The target is a SAV_6107 family HEPN domain-containing protein from Intrasporangiaceae, possibly a single domain of it.

Target sequence: MTAPTLAAPLGVATTDLLDRAYVSLVQSCYAPTSAERYVAAHLAALRAGAALLAARSRPERRARPRSVWEVLPQVAPELGEWAAFYTSSARRRAQIEQGGTSPAREADDLLRQSEQFLTLVEGVLAAPPHPALPPLRVTHVEPRQEPRGEVRGDD

Starting binder, a nanobody, numbered sequentially along its chain: QVQLVESGGGLVQAGGSLRLSCAASRSFSDVFAIGWYRQAPGKQRELVADILDDGSTDYADSVKGRFTIARDNAKNTAYLQMNSLKPEDTAVYYCNAIYTSSNIKILWGQGTQVTVSS

Predicted starting complex, target first:
């Protein structure tokens, strides 16, 4: 039984990383380009995962630096598919940071997925939920040109 | 390649003091957070204290006023000063470091035993 009434302190590393994850999501919402949106959205997820590790990671016999996505399945098996997803996303982020581009839909999708992930991490940690995100800014890298059924945001 | 090594544990009588050290083989300049954790037999690991790169700290309620965390970036070492020790403080104490450069990583030390006799 997991009792959220235990009021366990999360520590400054955990709470600061959750706050920084939210800030990264906001930065992603305001990003002027899809590439910047993608990178900020991935960083938000990375910070959320790190917050979970700060709270739950266990010492290992053979100490070496472990990435968030490597450790996450060990401390939150229910988020294992998210760890696999973000492992692939990390390779994509690296390409984008080296001068690649991101279609607007790809970046928007990652932002939504990263907000979902932060919400899940907050739930696992019994942390206060983050505030609502602002509306997404329209990015300039690739206009949305879909046949039909695609919702286009105008701000 | 990067290692954290804890030291300073041992046996001490209730009311005594110990200072734990957590030394890194690499610069603390990339370290966002250092944490001290403890685990007693049959219990879950708990956070004891942590400290951020900006100097912010937090402590478990059970150790507030008795324990102090500090980091010395010039020596790549973090310290946990433990005063007024109680038998309930008996545990293996571990440090970790969270690196937040381009990819976030966590690194744990091997642990050091603290035993407080009544």
């Amino acid at each position: 039984m997991t009792a959220p009434t235990l009021a366990a302190p999360l520590g400054v590393a955990t709470t600061d990383l959750l706050d920084r994850a939210y800030v990264s999501l906001v930065q992603s919402c305001y990003a002027p380009t899809s590439a910047e949106r993608y990178v900020a959205a991935h960083l938000a997820a990375l910070r959320a995962g790190a917050a979970l590790l700060a709270a739950r990671s266990r010492p290992e016999r053979r100490a070496r630096p472990r990435s968030v996505w490597e450790v996450l399945p060990q401390v939150a098996p229910e988020l294992g598919e998210w760890a696999a997803f973000y492992t692939s996303s990390a390779r994509r982020r690296a390409q984008i940071e080296q001068g690649g581009t991101s279609p607007a839909r790809e970046a928007d999708d990652l932002l939504r997925q990263s907000e979902q992930f932060l919400t899940l991490v907050e739930g696992v940690l019994a942390a206060p939920p983050h505030p609502a995100l602002p509306p997404l800014r329209v990015t300039h890298v690739e206009p949305r040109q879909e046949p039909r059924g695609e919702v286009r945001g105008d701000d | 390649q990067v290692q954290l090594v804890e030291s300073g544990g041992g046996l001490v009588q209730a009311g005594g003091s110990l200072r734990l050290s957590c030394a890194a083989s690499r610069s603390f300049s990339d370290v966002f957070a250092i944490g001290w954790y403890r685990q007693a037999p049959g219990k879950q690991r708990e956070l004891v204290a942590d400290i951020l790169d900006d100097g912010s700290t937090d402590y478990a309620d059970s150790v507030k006023g008795r324990f102090t965390i500090a980091r010395d970036n010039a020596k790549n070492t973090a310290y946990l000063q433990m005063n007024s020790l109680k038998p309930e403080d008996t545990a293996v104490y571990y440090c970790n470091a969270i690196y937040t450069s381009s990819n976030i990583k966590i690194l744990w030390g091997q642990g050091t035993q603290v035993t407080v006799s009544s």

All structures and binding effects here are computed estimates, and none has been tested experimentally.

## Variant 1: N103D

The binder's N103, in the CDR3 loop, only grazes target L46 and S67. Does N103D strengthen predicted binding?

Result: Yes, greatly, and this becomes the working design. D103 grazes the same residues, while binder I106 loses its packing on target L53. The contacts do not explain the gain, though a negative charge may suit this arginine-rich surface.

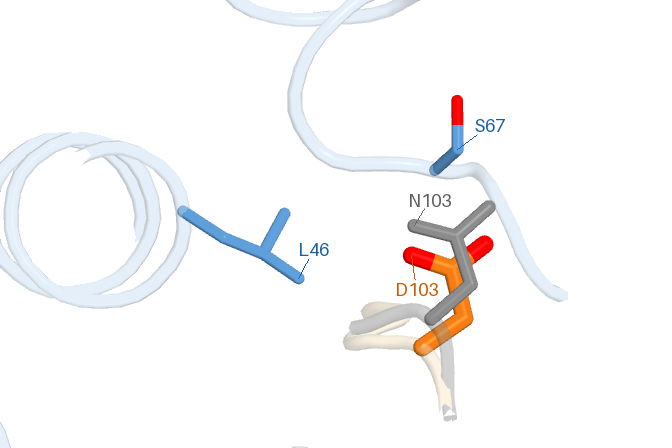
N103D beside target L46 and S67, with the old side chain gray, the new one orange and target residues blue. In every panel, a dashed line is a polar contact in that particular model; the text follows the consensus of the predictions, so the two can differ.

## Variant 2: T57I

In CDR2, the binder's T57 lightly brushes target V12. Should T57I be avoided?

Result: Yes, predicted binding drops, so T57 stays. Isoleucine still only brushes V12, and binder I106 regains target L53. The larger side chain adds no packing of its own and may fit the loop less well.

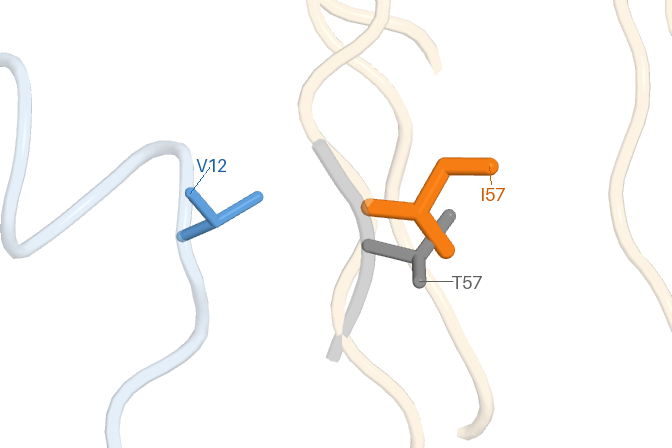
T57I near target V12.

## Variant 3: S102N

The binder's S102, in CDR3, hydrogen-bonds through its backbone to target R93. Is binding gained or reduced with S102N?

Result: Neither; predicted binding is essentially unchanged, and S102 is retained. N102 makes only glancing contact with R93, and binder I106 picks up target L53. The lost hydrogen bond seems dispensable.

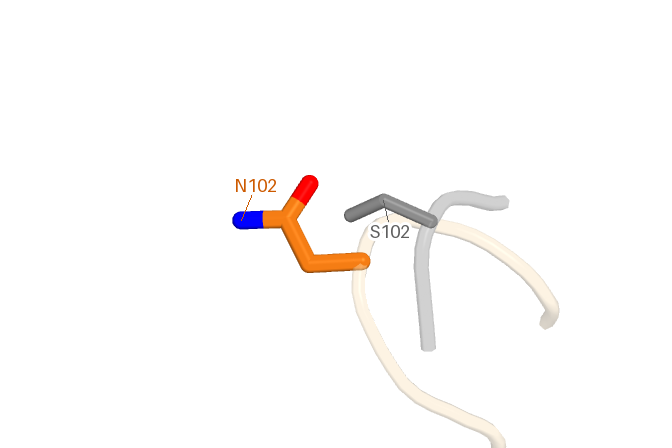
S102N, with no target residue close enough to show.

## Variant 4: I104D

The binder's I104, in CDR3, packs against target L46, R47, A50 and V68 and forms a backbone hydrogen bond with V68. Would I104D hurt the binder's grip?

Result: Yes, the predicted grip weakens sharply, so I104 stays. No reliable bound arrangement emerges. Aspartate probably pays heavily for placing a charge in this largely hydrophobic pocket.

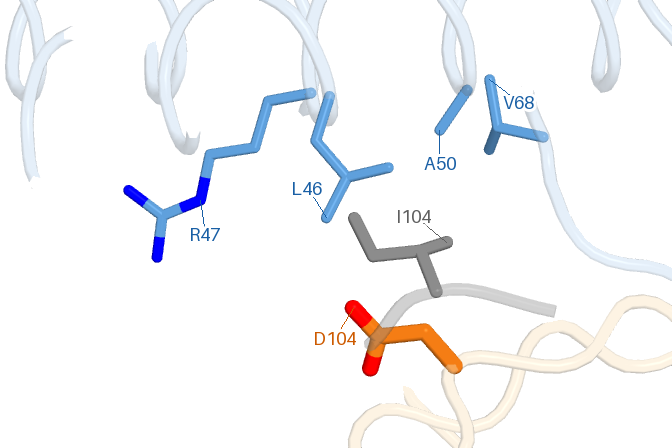
I104D overlaid on the working design's pose, with target L46, R47, A50 and V68.

## Variant 5: I106K

The binder's I106, also in CDR3, shares a backbone hydrogen bond with target R66. Does I106K strengthen binding?

Result: No, predicted binding gets much weaker, and the mutation is dropped. The modeled binder finds no dependable placement. Lysine likely suffers from bringing positive charge near the target's arginine-rich loop while removing a nonpolar side chain.

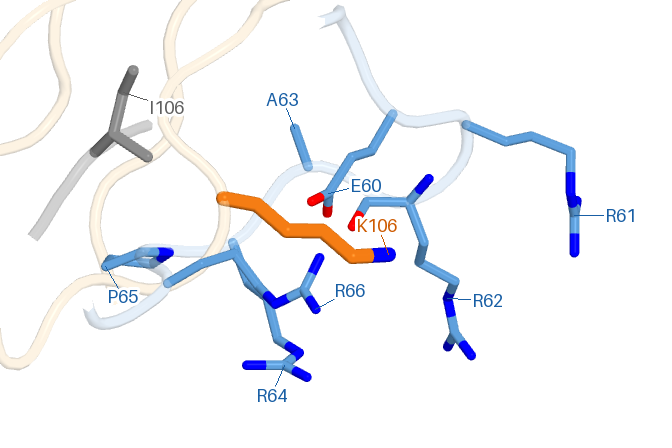
I106K overlaid on the working design's pose, with the target stretch from E60 to R66.

## Variant 6: T57A

The binder's T57 still has just its faint contact with target V12. Should T57A be avoided?

Result: No, it boosts predicted binding and joins N103D in the working design. A57 remains at the fringe of V12. Binder I106 regains target L53, but that also happens with T57I, so it cannot alone explain the gain. The position may simply prefer a small side chain.

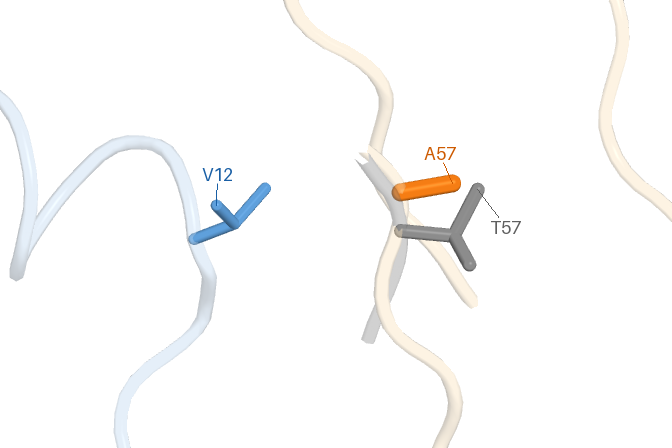
T57A near target V12.

## Variant 7: T100E

The binder's T100, in CDR3, has no consistent contact with the target. Is binding gained or reduced with T100E?

Result: Gained, according to the prediction, and the working design now carries N103D, T57A and T100E. E100 forms salt bridges with target R20 and R47, and binder R45 gains packing on target R56. Glutamate's reach and negative charge probably let it engage both arginines at once.

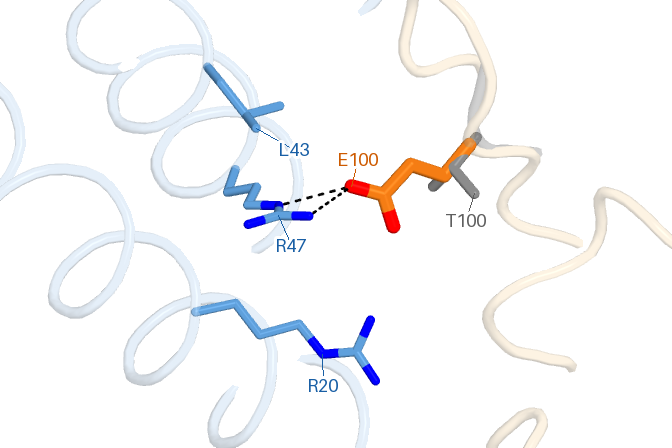
T100E with target R20, L43 and R47.

## Variant 8: I104E

The binder's I104 sits against target L46, R47, A50 and V68, its backbone bonded to V68. Would I104E hurt the binder's grip?

Result: Yes, predicted binding falls steeply, and isoleucine is kept. E104 retains L46 and makes a salt bridge with R47, but loses the other packing and the backbone bond. One charge pair apparently cannot replace a snug nonpolar fit.

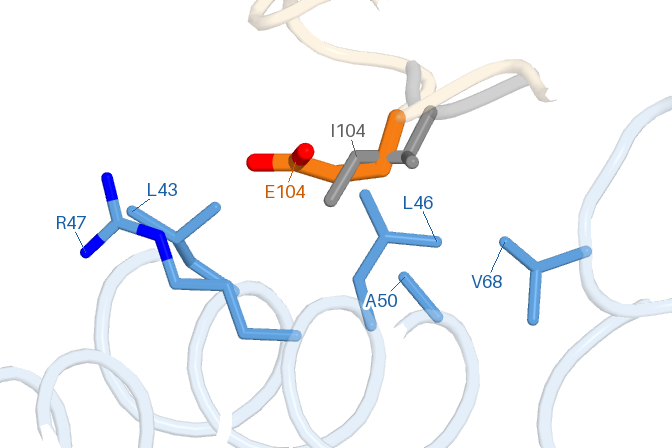
I104E with target L43, L46, R47, A50 and V68.

## Variant 9: I106F

The binder's I106 now rests on target L53 as well as bonding to the R66 backbone. Does I106F strengthen binding?

Result: No, predicted binding stays about the same, so I106 remains. F106 keeps both contacts and also reaches target A50 and A54. However, binder I98 loses target A54, and binder W108 loses its hydrogen bond to target S57. The ring's gains may be offset by its neighbors' losses.

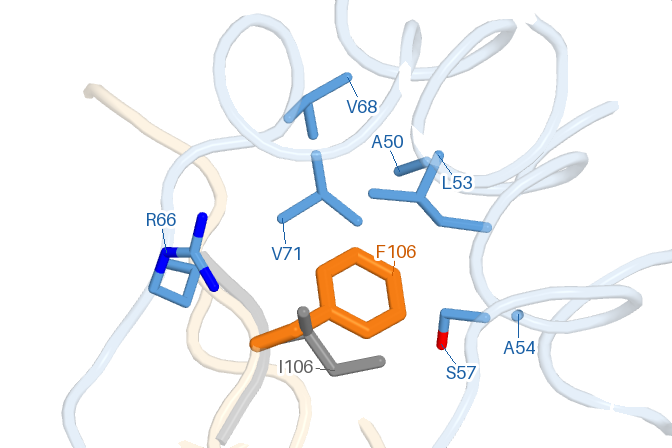
F106 replacing I106, with target residues including A50, L53, A54 and R66.

## Variant 10: S56V

The binder's S56, in CDR2, just skims target V12. Should S56V be avoided?

Result: Not necessarily; it is predicted to be neutral, though it is not adopted. Valine likewise only skims V12, so this position seems too peripheral for its nonpolar surface to help. Elsewhere, binder V2 and K105 gain packing on target P65 and S67, respectively, without evident benefit.

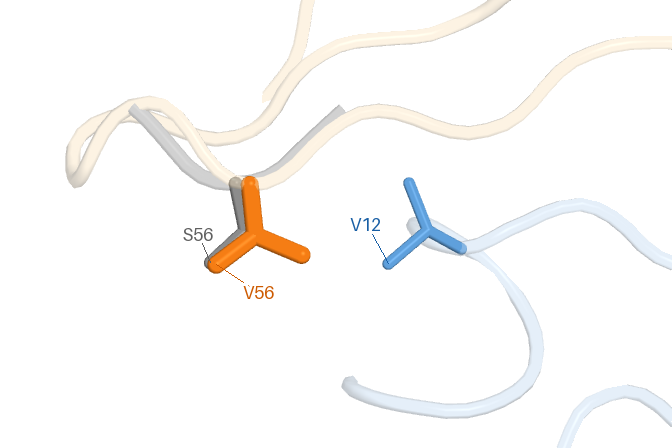
S56V near target V12.

## Variant 11: F32K

In CDR1, the binder's F32 lies against target D16, L17 and R20. Is binding gained or reduced with F32K?

Result: Neither; the prediction hardly moves, and F32 stays. K32 gives up the ring's packing and puts a positive charge near R20, while binder A33 replaces binder L52 against target A13. These changes look costly, and the contacts leave the tolerance unexplained.

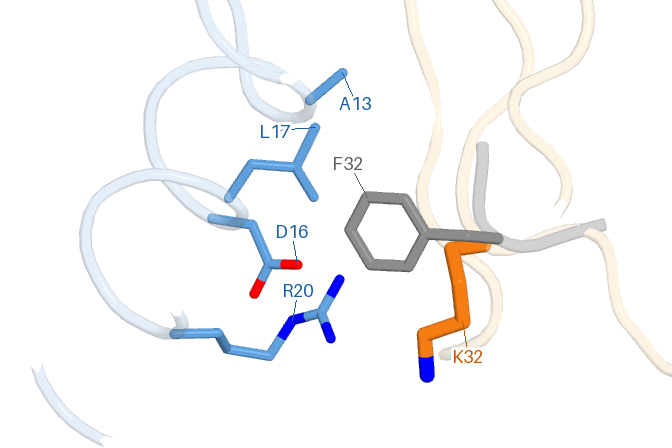
F32K with target A13, D16, L17 and R20.

## Variant 12: D50Y

The binder's D50, in CDR2, nestles against target G11 and V12 and hydrogen-bonds to the backbone of V12 and A13. Would D50Y hurt the binder's grip?

Result: Yes, predicted binding is far weaker, so D50 is retained. Y50 packs only on A13, and both hydrogen bonds vanish. Binder R45 shifts from target A55 and R56 toward R58 and P59, and binder I98 loses target A54. Aspartate probably caps the exposed backbone NH groups where a target helix begins, a role the bulky ring cannot fill.

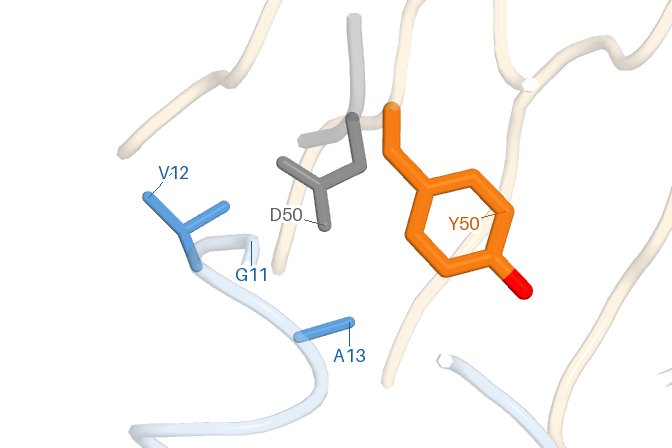
D50Y with target G11, V12 and A13.

## Variant 13: E100Y

The binder's E100 makes salt bridges with target R20 and R47. Does E100Y strengthen binding?

Result: No, predicted binding gets weaker, and glutamate stays. Y100 packs on R20 and hydrogen-bonds to R47. It reaches the same partners without a charge, which suggests that charge pairing is what makes glutamate useful here.

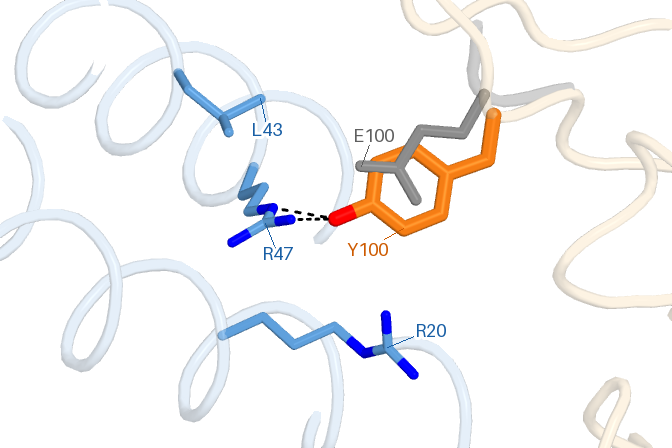
E100Y with target R20, L43 and R47.

## Variant 14: D103Y

In the current working design, the binder's D103 hydrogen-bonds to target S67. Should D103Y be avoided?

Result: Yes, predicted binding drops sharply, so D103 is kept. Y103 loses that bond and only grazes target L46, A90 and A94. With aspartate outperforming both asparagine and tyrosine, the site appears to favor a compact, negatively charged group.

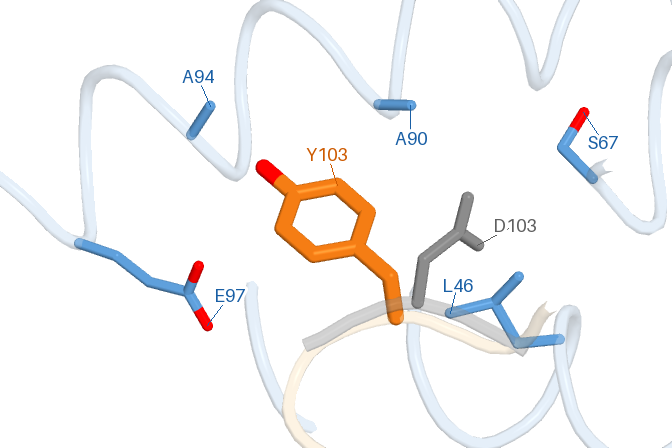
D103Y with target L46, S67, A90, A94 and E97.

## Variant 15: I98M

The binder's I98, in CDR3, leans on target A54. Is binding gained or reduced with I98M?

Result: Neither; predicted binding is about level, and I98 remains. M98 keeps A54 and extends to target L17 and A50. Either nonpolar side chain seems adequate, and methionine's greater flexibility may cancel the benefit of its wider contact.

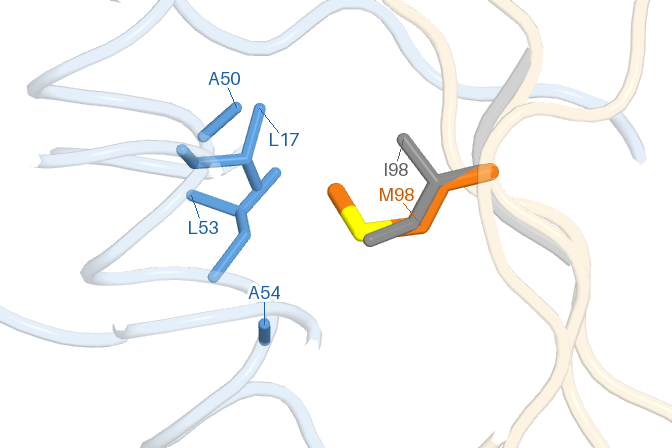
I98M with target L17, A50, L53 and A54.

## Variant 16: I104A

The binder's I104 occupies the pocket formed by target L46, R47, A50 and V68, with a backbone bond to V68. Would I104A hurt the binder's grip?

Result: Yes, it is predicted to weaken binding, though less than either acidic mutation here, and it is not kept. A104 preserves the backbone bond but packs only on L46, while binder K105 gains target S67. Alanine probably leaves the pocket underfilled, a milder fault than inserting a charge.

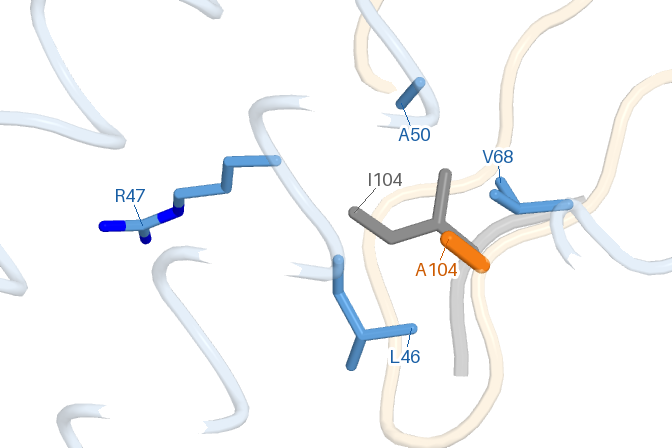
I104A with target L46, R47, A50 and V68.

## Variant 17: I104Y

The binder's I104 again starts with its packing on target L46, R47, A50 and V68 and its backbone bond to V68. Does I104Y strengthen binding?

Result: No, predicted binding holds roughly steady, so isoleucine stays. Y104 keeps the backbone bond and packs on L46, R47 and A50, trading side-chain contact with V68 for target L17. Binder K105 gains target S67, and binder R45 loses target R56. A large, uncharged ring apparently fills the pocket about as well as isoleucine.

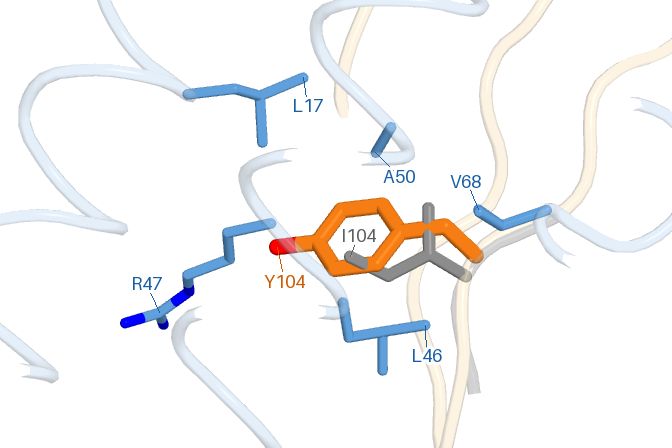
I104Y with target L17, L46, R47, A50 and V68.

## What the predictions favor

The best design carries N103D, T57A and T100E. Its predicted binding is far better than that of the starting binder, and its interface is modeled with confidence.

Final sequence: QVQLVESGGGLVQAGGSLRLSCAASRSFSDVFAIGWYRQAPGKQRELVADILDDGSADYADSVKGRFTIARDNAKNTAYLQMNSLKPEDTAVYYCNAIYESSDIKILWGQGTQVTVSS

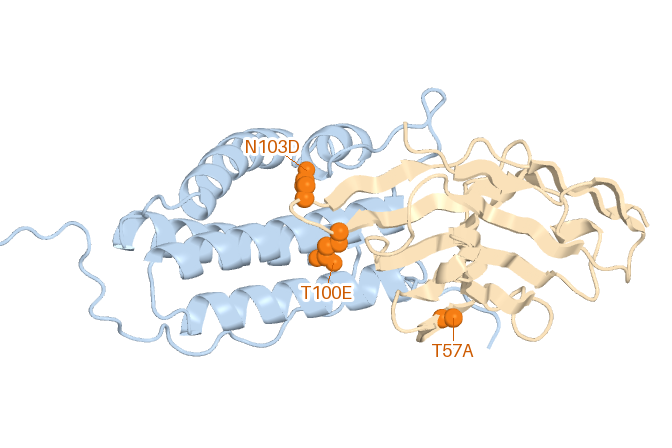
The whole final complex, with the target pale blue, the binder pale orange and side chains that differ from the start as orange spheres.

The predictions favor a hydrophobic CDR3 core. Binder position 104 needs a sizable uncharged side chain, isoleucine or tyrosine, against target L46, R47 and A50. Position 106 accepts isoleucine or phenylalanine against target L53. The backbones of these two positions bond to target V68 and R66, respectively.

Around that core, they favor well-placed acids: binder E100 between target R20 and R47, D103 beside target S67, and D50 at the backbone of target V12 and A13. Binder position 57 does best with small alanine, while 32, 56, 98 and 102 tolerate the mutations tried. Binder framework residues Y37, R45, Y94 and W108 contact the target from A54 to P59, but their importance is untested.

The mutations to avoid, as modeled, are an acid or alanine at binder position 104, lysine at 106, isoleucine at 57, and tyrosine in place of the acids at 50, 100 or 103.